Q: The target is a Rieske domain-containing protein from unclassified Candidatus Heimdallarchaeota: MGFIPVIHMTELVKVGNISDFKENELTSFNVEGIELMGTIIDGQYHVTSRICSHKYFDLTKGHYADGFVTCTLHTSIFNIESGDALNPPATENIEIYQTVIENDFVYINIA

The starting nanobody, numbered sequentially along its chain, is: EVQLVESGGGLVQAGGSLRLSCVASGITIGKAPLAWYRQPPGNERDWVATIIRDFIIYADSVKGRFTVSRDNAKNTLYLQMNSLEPEDTATYYCWDLKRKIWGQGTLVTVSS

Structure prediction before any mutation:
């Protein structure tokens, strides 16, 4: 049994089972009124907002490859790992969430 | 060490064509998410086009005139520029989206 770091968990929210997440594919989640998406990149679970920061658009309906998602409404690209908006018209990052895996479920820290 | 080196810039008359090259070393260009940017004299750097695998997106100002392609055998990204206008005058840069690495730039001057 390895060491498991303890993070104060009053703000952890269950997103879904690890089996809901896929490599090279975005999965939609709706969790406590938060519109989220998730994927696996290099064996790590990532969860972000799925709403384009420029205008309302569900990014899971855009083009996704190699950790980059494109809002096909106005062609802005976001880095899933950092949340960075990479080209206009979006100028604000999308929100990313720290993930915690416990008992085959993915949780996010919303605090 | 990862490097991107642009070439192919020069002076061209309005209506002409030019092909820019971005030669990569230290990465495999066919897998890298890459972009072209340009900086007109005295202005901010503008996005031109992005390629992620086979998905290519162009800025509205160049759509239909510029074409991005890759040559994996030469580890090279290309920007074919047709129907050039004086407003296309800029230093053109290749950009690695993931590694956040710029090339040195190549100057394109379009005369009227």
């Amino acid at each position: 049994m390895g060491f498991i770091p303890v993070i104060h968990m009053t703000e952890l929210v269950k997103v879904g089972n690890i089996s809901d997440f896929k490599e090279n594919e975005l999965t939609s989640f709706n969790v406590e009124g938060i519109e989220l998406m998730g994927t696996i990149i290099d064996g790590q679970y990532h969860v972000t907002s799925r709403i384009c920061s420029h205008k309302y658009f569900d990014l899971t309906k855009g083009h996704y490859a190699d950790g980059f998602v494109t809002c096909t409404l106005h062609t802005s690209i976001f880095n899933i790992e950092s949340g960075d908006a990479l080209n206009p018209p979006a100028t604000e990052n999308i929100e990313i969430y720290q993930t915690v895996i416990e008992n085959d479920f993915v949780y996010i820290n919303i605090a | 060490e990862v490097q991107l080196v642009e070439s192919g810039g020069g002076l061209v008359q309005a209506g002409g064509s030019l092909r820019l090259s971005c030669v990569a070393s230290g990465i495999t260009i066919g897998k890298a998410p890459l972009a072209w940017y340009r900086q007109p004299p005295g202005n901010e750097r503008d996005w031109v086009a992005t390629i992620i695998r086979d998905f290519i997106i162009y800025a509205d100002s160049v759509k239909g005139r510029f074409t991005v392609s890759r040559d994996n055998a030469k580890n090279t990204l290309y920007l074919q520029m047709n129907s050039l206008e004086p407003e296309d005058t800029a230093t053109y840069y290749c950009w690695d989206l993931k590694r956040k690495i710029w090339g040195q730039g190549t100057l394109v001057t379009v005369s009227s």

A: All structures and binding changes here come from a model's predictions for each variant, not from measurements.

Q: The binder's Phe55, in CDR2, rests against target His63 and Thr70. True or false: Phe55His is predicted to favor binding relative to the starting design, our first reference.

A: False; it is predicted to disfavor binding. The model cannot place this variant reliably. Histidine's smaller, more polar ring probably covers this strand surface less well.

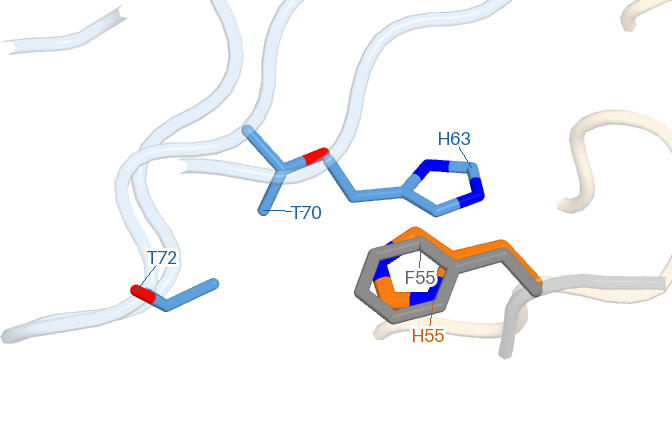
Phe55His near target His63, Thr70 and Thr72, with the old side chain gray, the new one orange and target residues blue. Only one of the repeated predictions is pictured each time, with dashes for its possible hydrogen bonds; a bond that most other predictions lack is treated as absent in the text.

Q: Ile57, also in CDR2, touches target Thr70, Thr75 and Ile77. How does Ile57Leu look for binding?

A: Poor; predicted binding deteriorates, and no dependable binding geometry emerges. Leucine is equally hydrophobic but branches farther from the backbone, so shape may matter here.

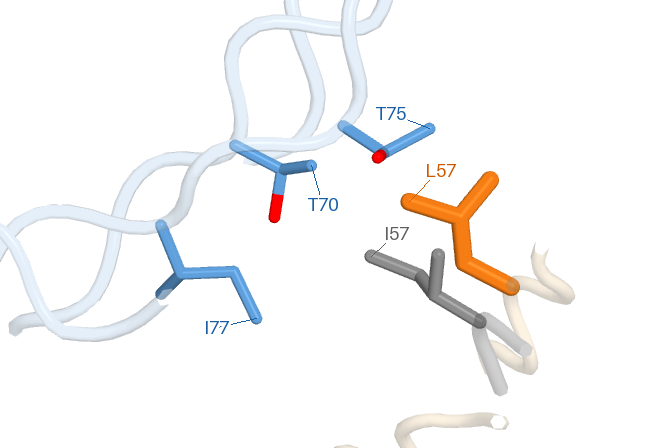
Ile57Leu beside target Thr70, Thr75 and Ile77.

Q: Back at Phe55, against target His63 and Thr70, does Phe55Tyr make a better binder than the reference?

A: No, it is predicted to be poorer, with an uncertain placement. The added hydroxyl may be awkward to accommodate in this background.

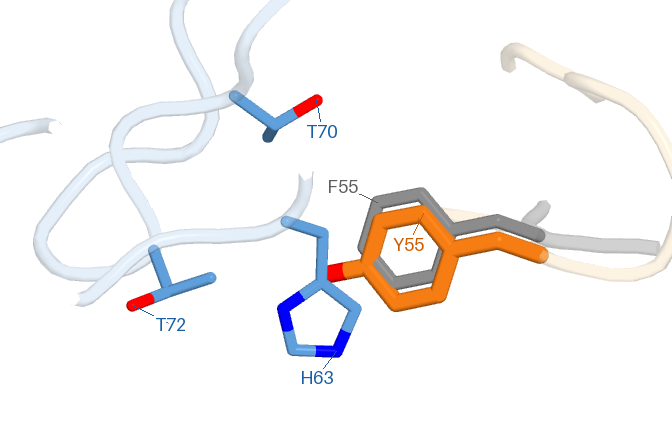
Phe55Tyr beside target His63, Thr70 and Thr72.

Q: Pro33, in CDR1, lies against target Phe68. Characterise the effect of Pro33Ser.

A: Favourable: predicted binding improves, and this becomes the reference. Serine still touches Phe68. The binder's Lys98 gains a hydrogen bond to the backbone of target Asp66, while its Ile57 loses target Thr70. Removing proline's rigid ring may let the loops settle closer to Asp66.

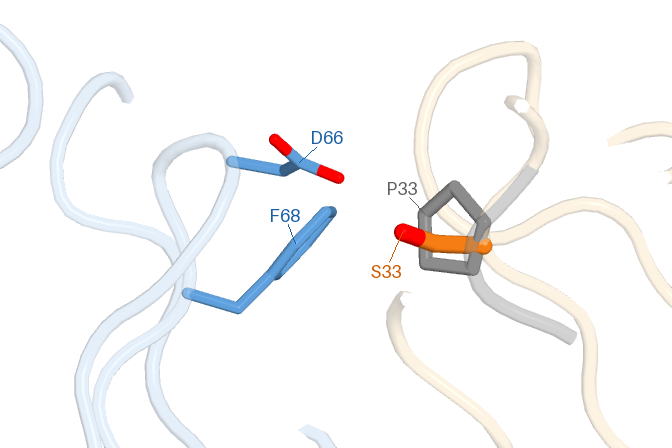
Pro33Ser beside target Asp66 and Phe68.

Q: Phe55 meets target His63 and Thr70, Ile57 meets target Thr75, and CDR3's Leu97 meets target Phe68 and Leu86. Do Phe55Tyr, Ile57Val and Leu97Val together make the association less stable?

A: No, predicted stability is about the same, so the reference stays. Tyr55 keeps both partners, Val57 adds Ile77, Val97 loses Leu86, and framework Trp47 reaches target Pro88. Gains and losses may cancel. Tyrosine at 55 thus appears tolerable in some settings.

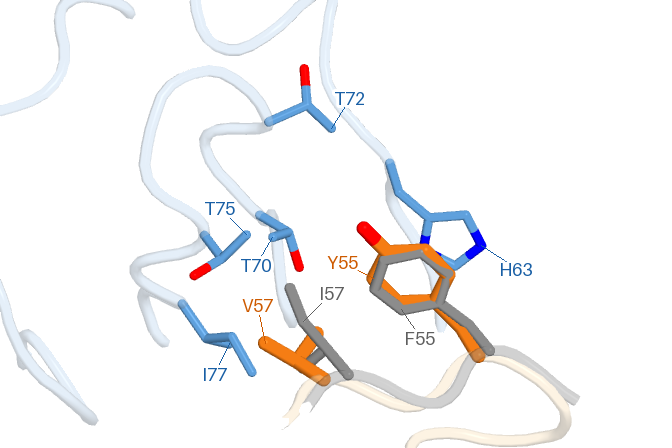
Phe55Tyr and Ile57Val beside target His63, Thr70, Thr75 and Ile77.

Q: Ser33, Leu97 and Lys98 all touch target Phe68; Leu97 also reaches target Leu86, and Lys98 bonds to target Asp66's backbone. Is the variant with Ser33Arg, Leu97Ile and Lys98Asp stronger or weaker?

A: Much weaker in the prediction, with no trustworthy arrangement of the complex. Arginine may crowd Phe68, and aspartate brings negative charge toward Asp66, but no single substitution can be blamed.

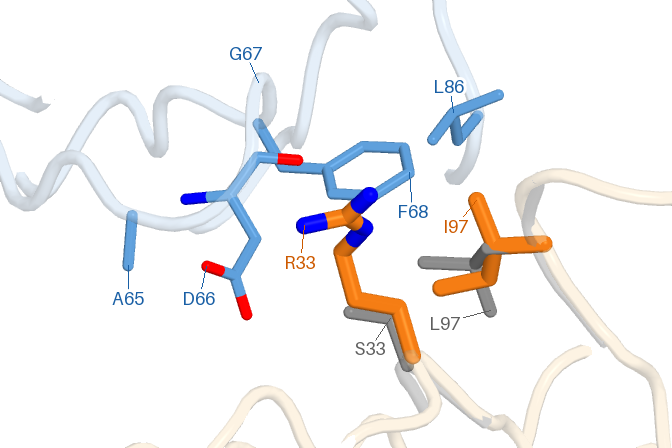
Leu97Ile and Ser33Arg laid onto the reference pose, near target Asp66, Phe68 and Leu86.

Q: Leu97 sits against target Phe68 and Leu86. True or false: Leu97Met alone would favor binding.

A: True, by the prediction, and it is carried forward. Methionine retains Phe68 but gives up Leu86, while the binder's Ser33 gains a hydrogen bond to target Asp66. A flexible, unbranched chain may fit the aromatic ring more comfortably.

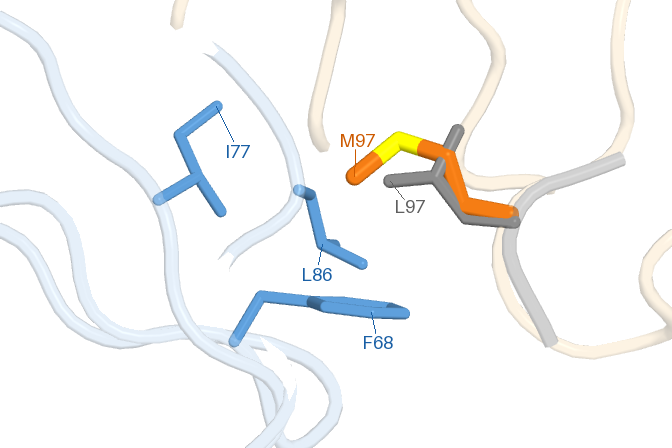
Leu97Met beside target Phe68, Ile77 and Leu86.

Q: Ser33 and Lys98 both hydrogen-bond to target Asp66 and touch target Phe68, while CDR2's Ile52 contacts target Ala65, Phe68 and Ile77. How do Ser33Arg, Ile52Leu and Lys98Asp look together?

A: Very poor; predicted binding deteriorates sharply, and the model finds no convincing fit. The recurring Ser33Arg and Lys98Asp pair is suspect, since it replaces both hydrogen-bond partners of Asp66. Leucine's own effect remains unknown.

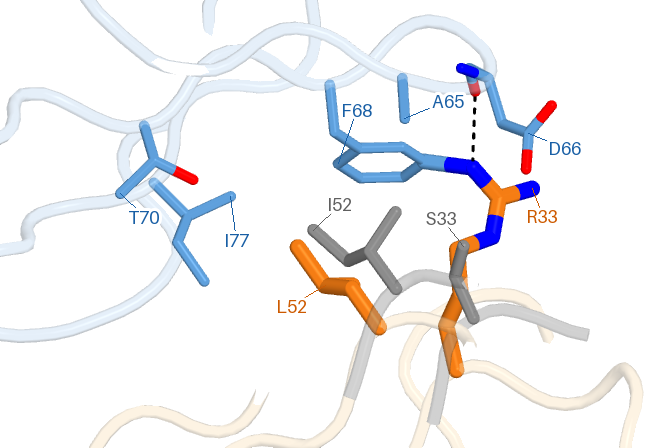
Ile52Leu and Ser33Arg near target Ala65, Asp66, Phe68 and Ile77.

Q: CDR2's Arg53 forms a salt bridge with target Asp66, and CDR3's Lys100 forms one with target Asp84. Do Arg53Gln and Lys100Asn make a better binder?

A: Yes, it is predicted to be better, and both enter the reference. Gln53 only grazes target Ala65 and Asp66, and Asn100 has no consistent partner. The contacts do not explain the gain, though exposed salt bridges often contribute little.

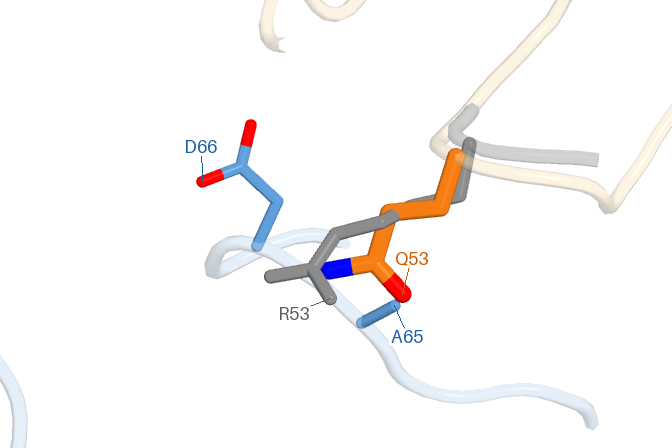
Arg53Gln beside target Ala65 and Asp66.

Q: Lys31, in CDR1, just brushes target Asp66. Characterise the effect of Lys31Thr.

A: Neutral: predicted binding is essentially unaltered, and the reference stays. Threonine's contact is equally faint, suggesting that this position is peripheral.

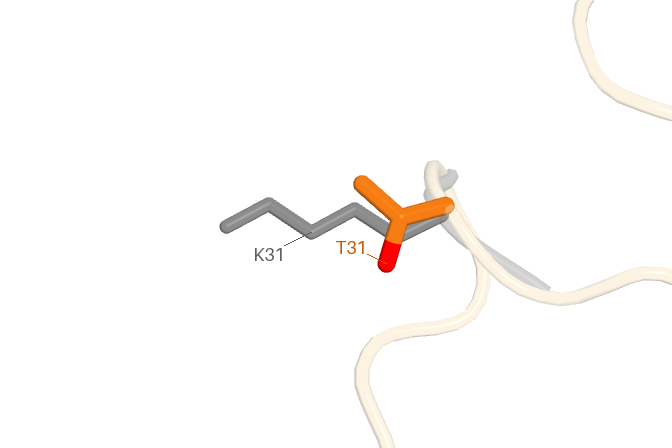
Lys31Thr, with no target residue close enough to be drawn.

Q: Ser33 bonds to target Asp66 and, like Met97, touches target Phe68; Phe55 covers target His63 and Thr70. Do Ser33His, Phe55Tyr and Met97Trp make the association less stable?

A: Yes, it is predicted to become far less stable, and the binder's position is unresolved. Two bulky rings may overcrowd Phe68, although the three substitutions cannot be separated.

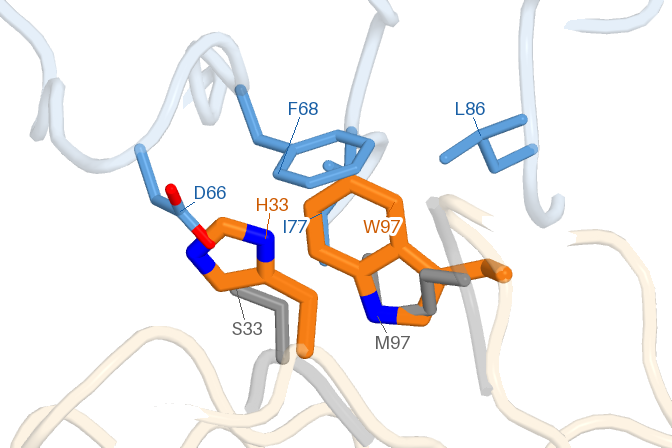
Met97Trp and Ser33His laid onto the reference pose, near target Asp66, Phe68 and Leu86.

Q: Lys31 skims target Asp66, CDR2's Thr50 touches target Ile77, and Ile57 touches target Thr75. Is the variant with Lys31Thr, Thr50Phe and Ile57Val stronger or weaker?

A: Stronger, as modelled, and all three are kept. Phe50 spans target Ile77, Leu86 and Asn87, while Thr31 and Val57 keep the previous contacts. The binder's Lys98 gains a salt bridge with target Glu81. The ring plausibly fills space between strand and loop, but this variant does not isolate it.

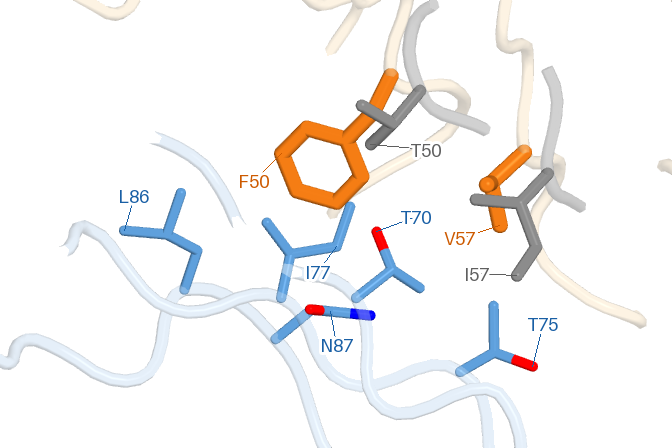
Thr50Phe and Ile57Val beside target Thr75, Ile77, Leu86 and Asn87.

Q: Phe50 now touches target Ile77, Leu86 and Asn87. True or false: Phe50Val would favor binding.

A: False; it is predicted to disfavor binding. Valine reaches only Ile77. The binder also loses contacts from Ile52 to target Ile77 and from Val57 to target Thr75, plus Lys98's bridge to target Glu81. The ring seems to help seat the wider interface.

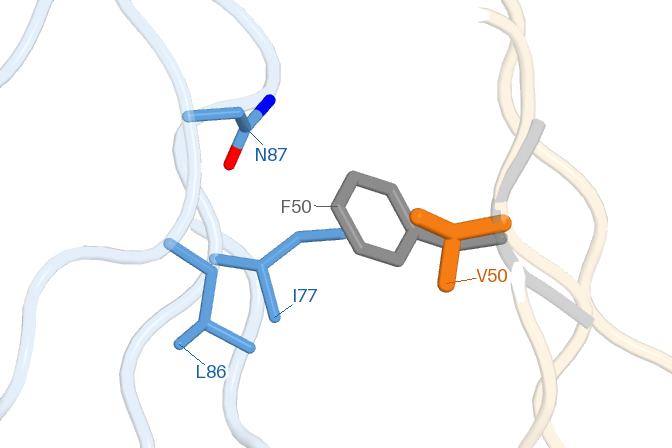
Phe50Val beside target Ile77, Leu86 and Asn87.

Q: Against the same target Ile77, Leu86 and Asn87, how does Phe50Trp look?

A: Very poor; predicted binding falls steeply. Tryptophan keeps Ile77 and Asn87 but misses Leu86. That loss alone hardly explains such a drop; the larger ring may fit the space badly.

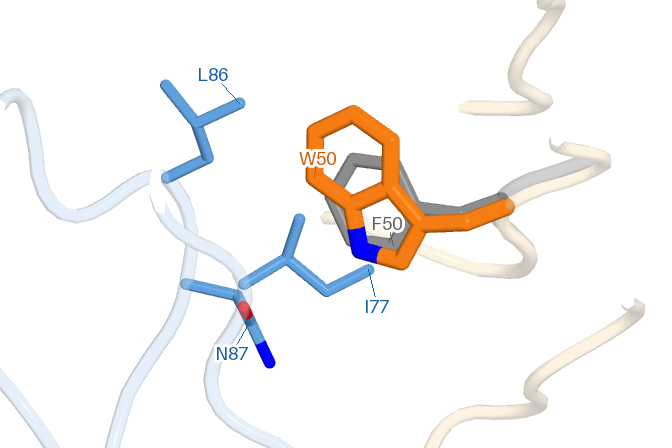
Phe50Trp beside target Ile77, Leu86 and Asn87.

Q: Phe50 has those same partners, and Gln53 rests on target Asp66. Do Phe50Thr and Gln53Thr make a better binder than the reference?

A: No, the prediction is for a poorer one. Thr50 touches only target Ile77, and Thr53 merely brushes target Ala65. The binder's Lys98 loses its bonds to target Glu81 and the Asp66 backbone. This echoes valine at 50, though Gln53Thr may contribute.

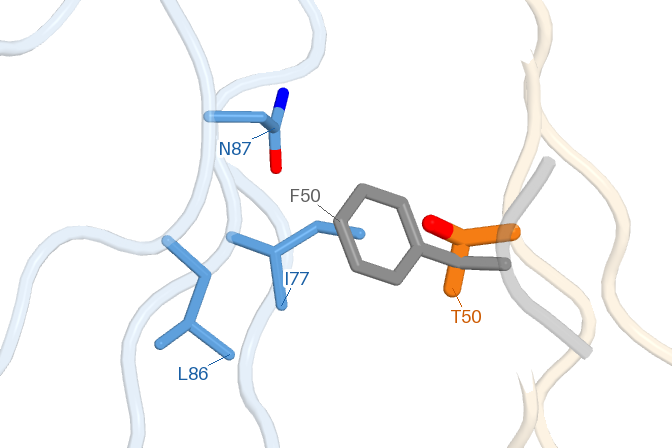
Phe50Thr beside target Ile77, Leu86 and Asn87.

Q: Met97 lies against target Phe68. Characterise the effect of Met97Trp alone.

A: Strongly unfavourable: predicted binding suffers badly. Tryptophan touches Phe68 and adds target Leu86, but the binder's Ser33 and Ile52 both lose Phe68, and its Lys98 loses the backbone bond to target Asp66. The bulky ring probably pushes these neighbours away from the target.

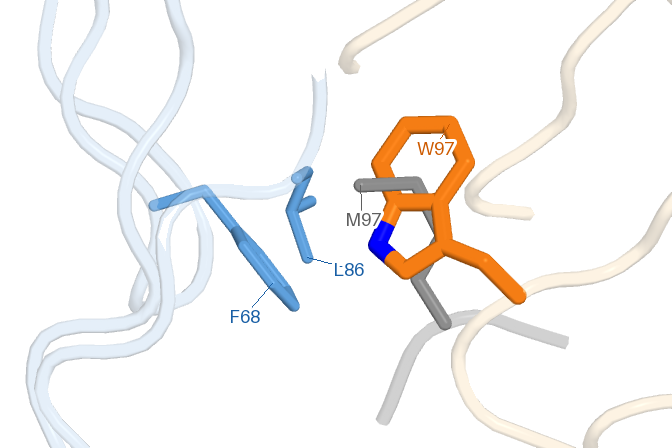
Met97Trp beside target Phe68 and Leu86.

Q: Which design is best overall?

A: The one carrying Lys31Thr, Pro33Ser, Thr50Phe, Arg53Gln, Ile57Val, Leu97Met and Lys100Asn. It is predicted to bind far better than the start, with a confidently modelled interface: EVQLVESGGGLVQAGGSLRLSCVASGITIGTASLAWYRQPPGNERDWVAFIIQDFIVYADSVKGRFTVSRDNAKNTLYLQMNSLEPEDTATYYCWDMKRNIWGQGTLVTVSS

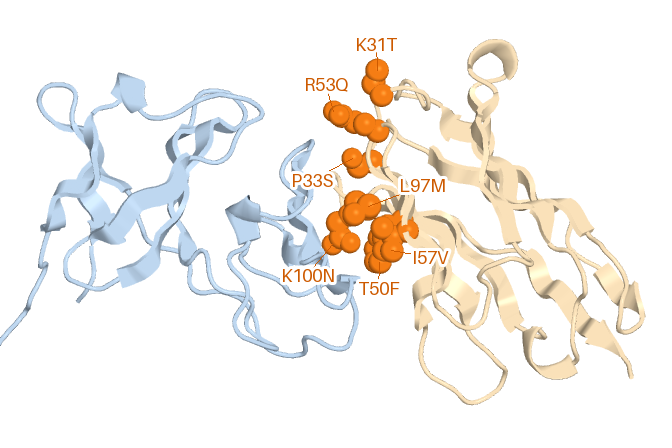
The final complex, with the target pale blue, the binder pale orange and side chains that differ from the start as orange spheres.

Q: What does this target want from a binder?

A: The predictions favor close, uncrowded packing around target Phe68, supplied by a small Ser33, hydrophobic Ile52, flexible Met97 and Lys98. Ser33 and Lys98 also hydrogen-bond to target Asp66, and the lysine's positive charge pairs with both Asp66 and target Glu81.

At binder position 50 they favor phenylalanine, spanning target Ile77, Leu86 and Asn87. Phe55 suits target His63 and Thr70, and isoleucine or valine at 57 suits target Thr75. The binder's Tyr37, Trp47 and Trp95 also engage the target's Leu86 and Asn87 loop, though they remain untested. Positive charges at binder positions 31, 53 and 100 appear dispensable.

The predictions argue against tryptophan at 50 or 97, small residues at 50, histidine at 55 and leucine at 57, while tyrosine at 55 shows no clear benefit. Bulky residues at 33 and aspartate at 98 also look risky, although they appear only in combinations.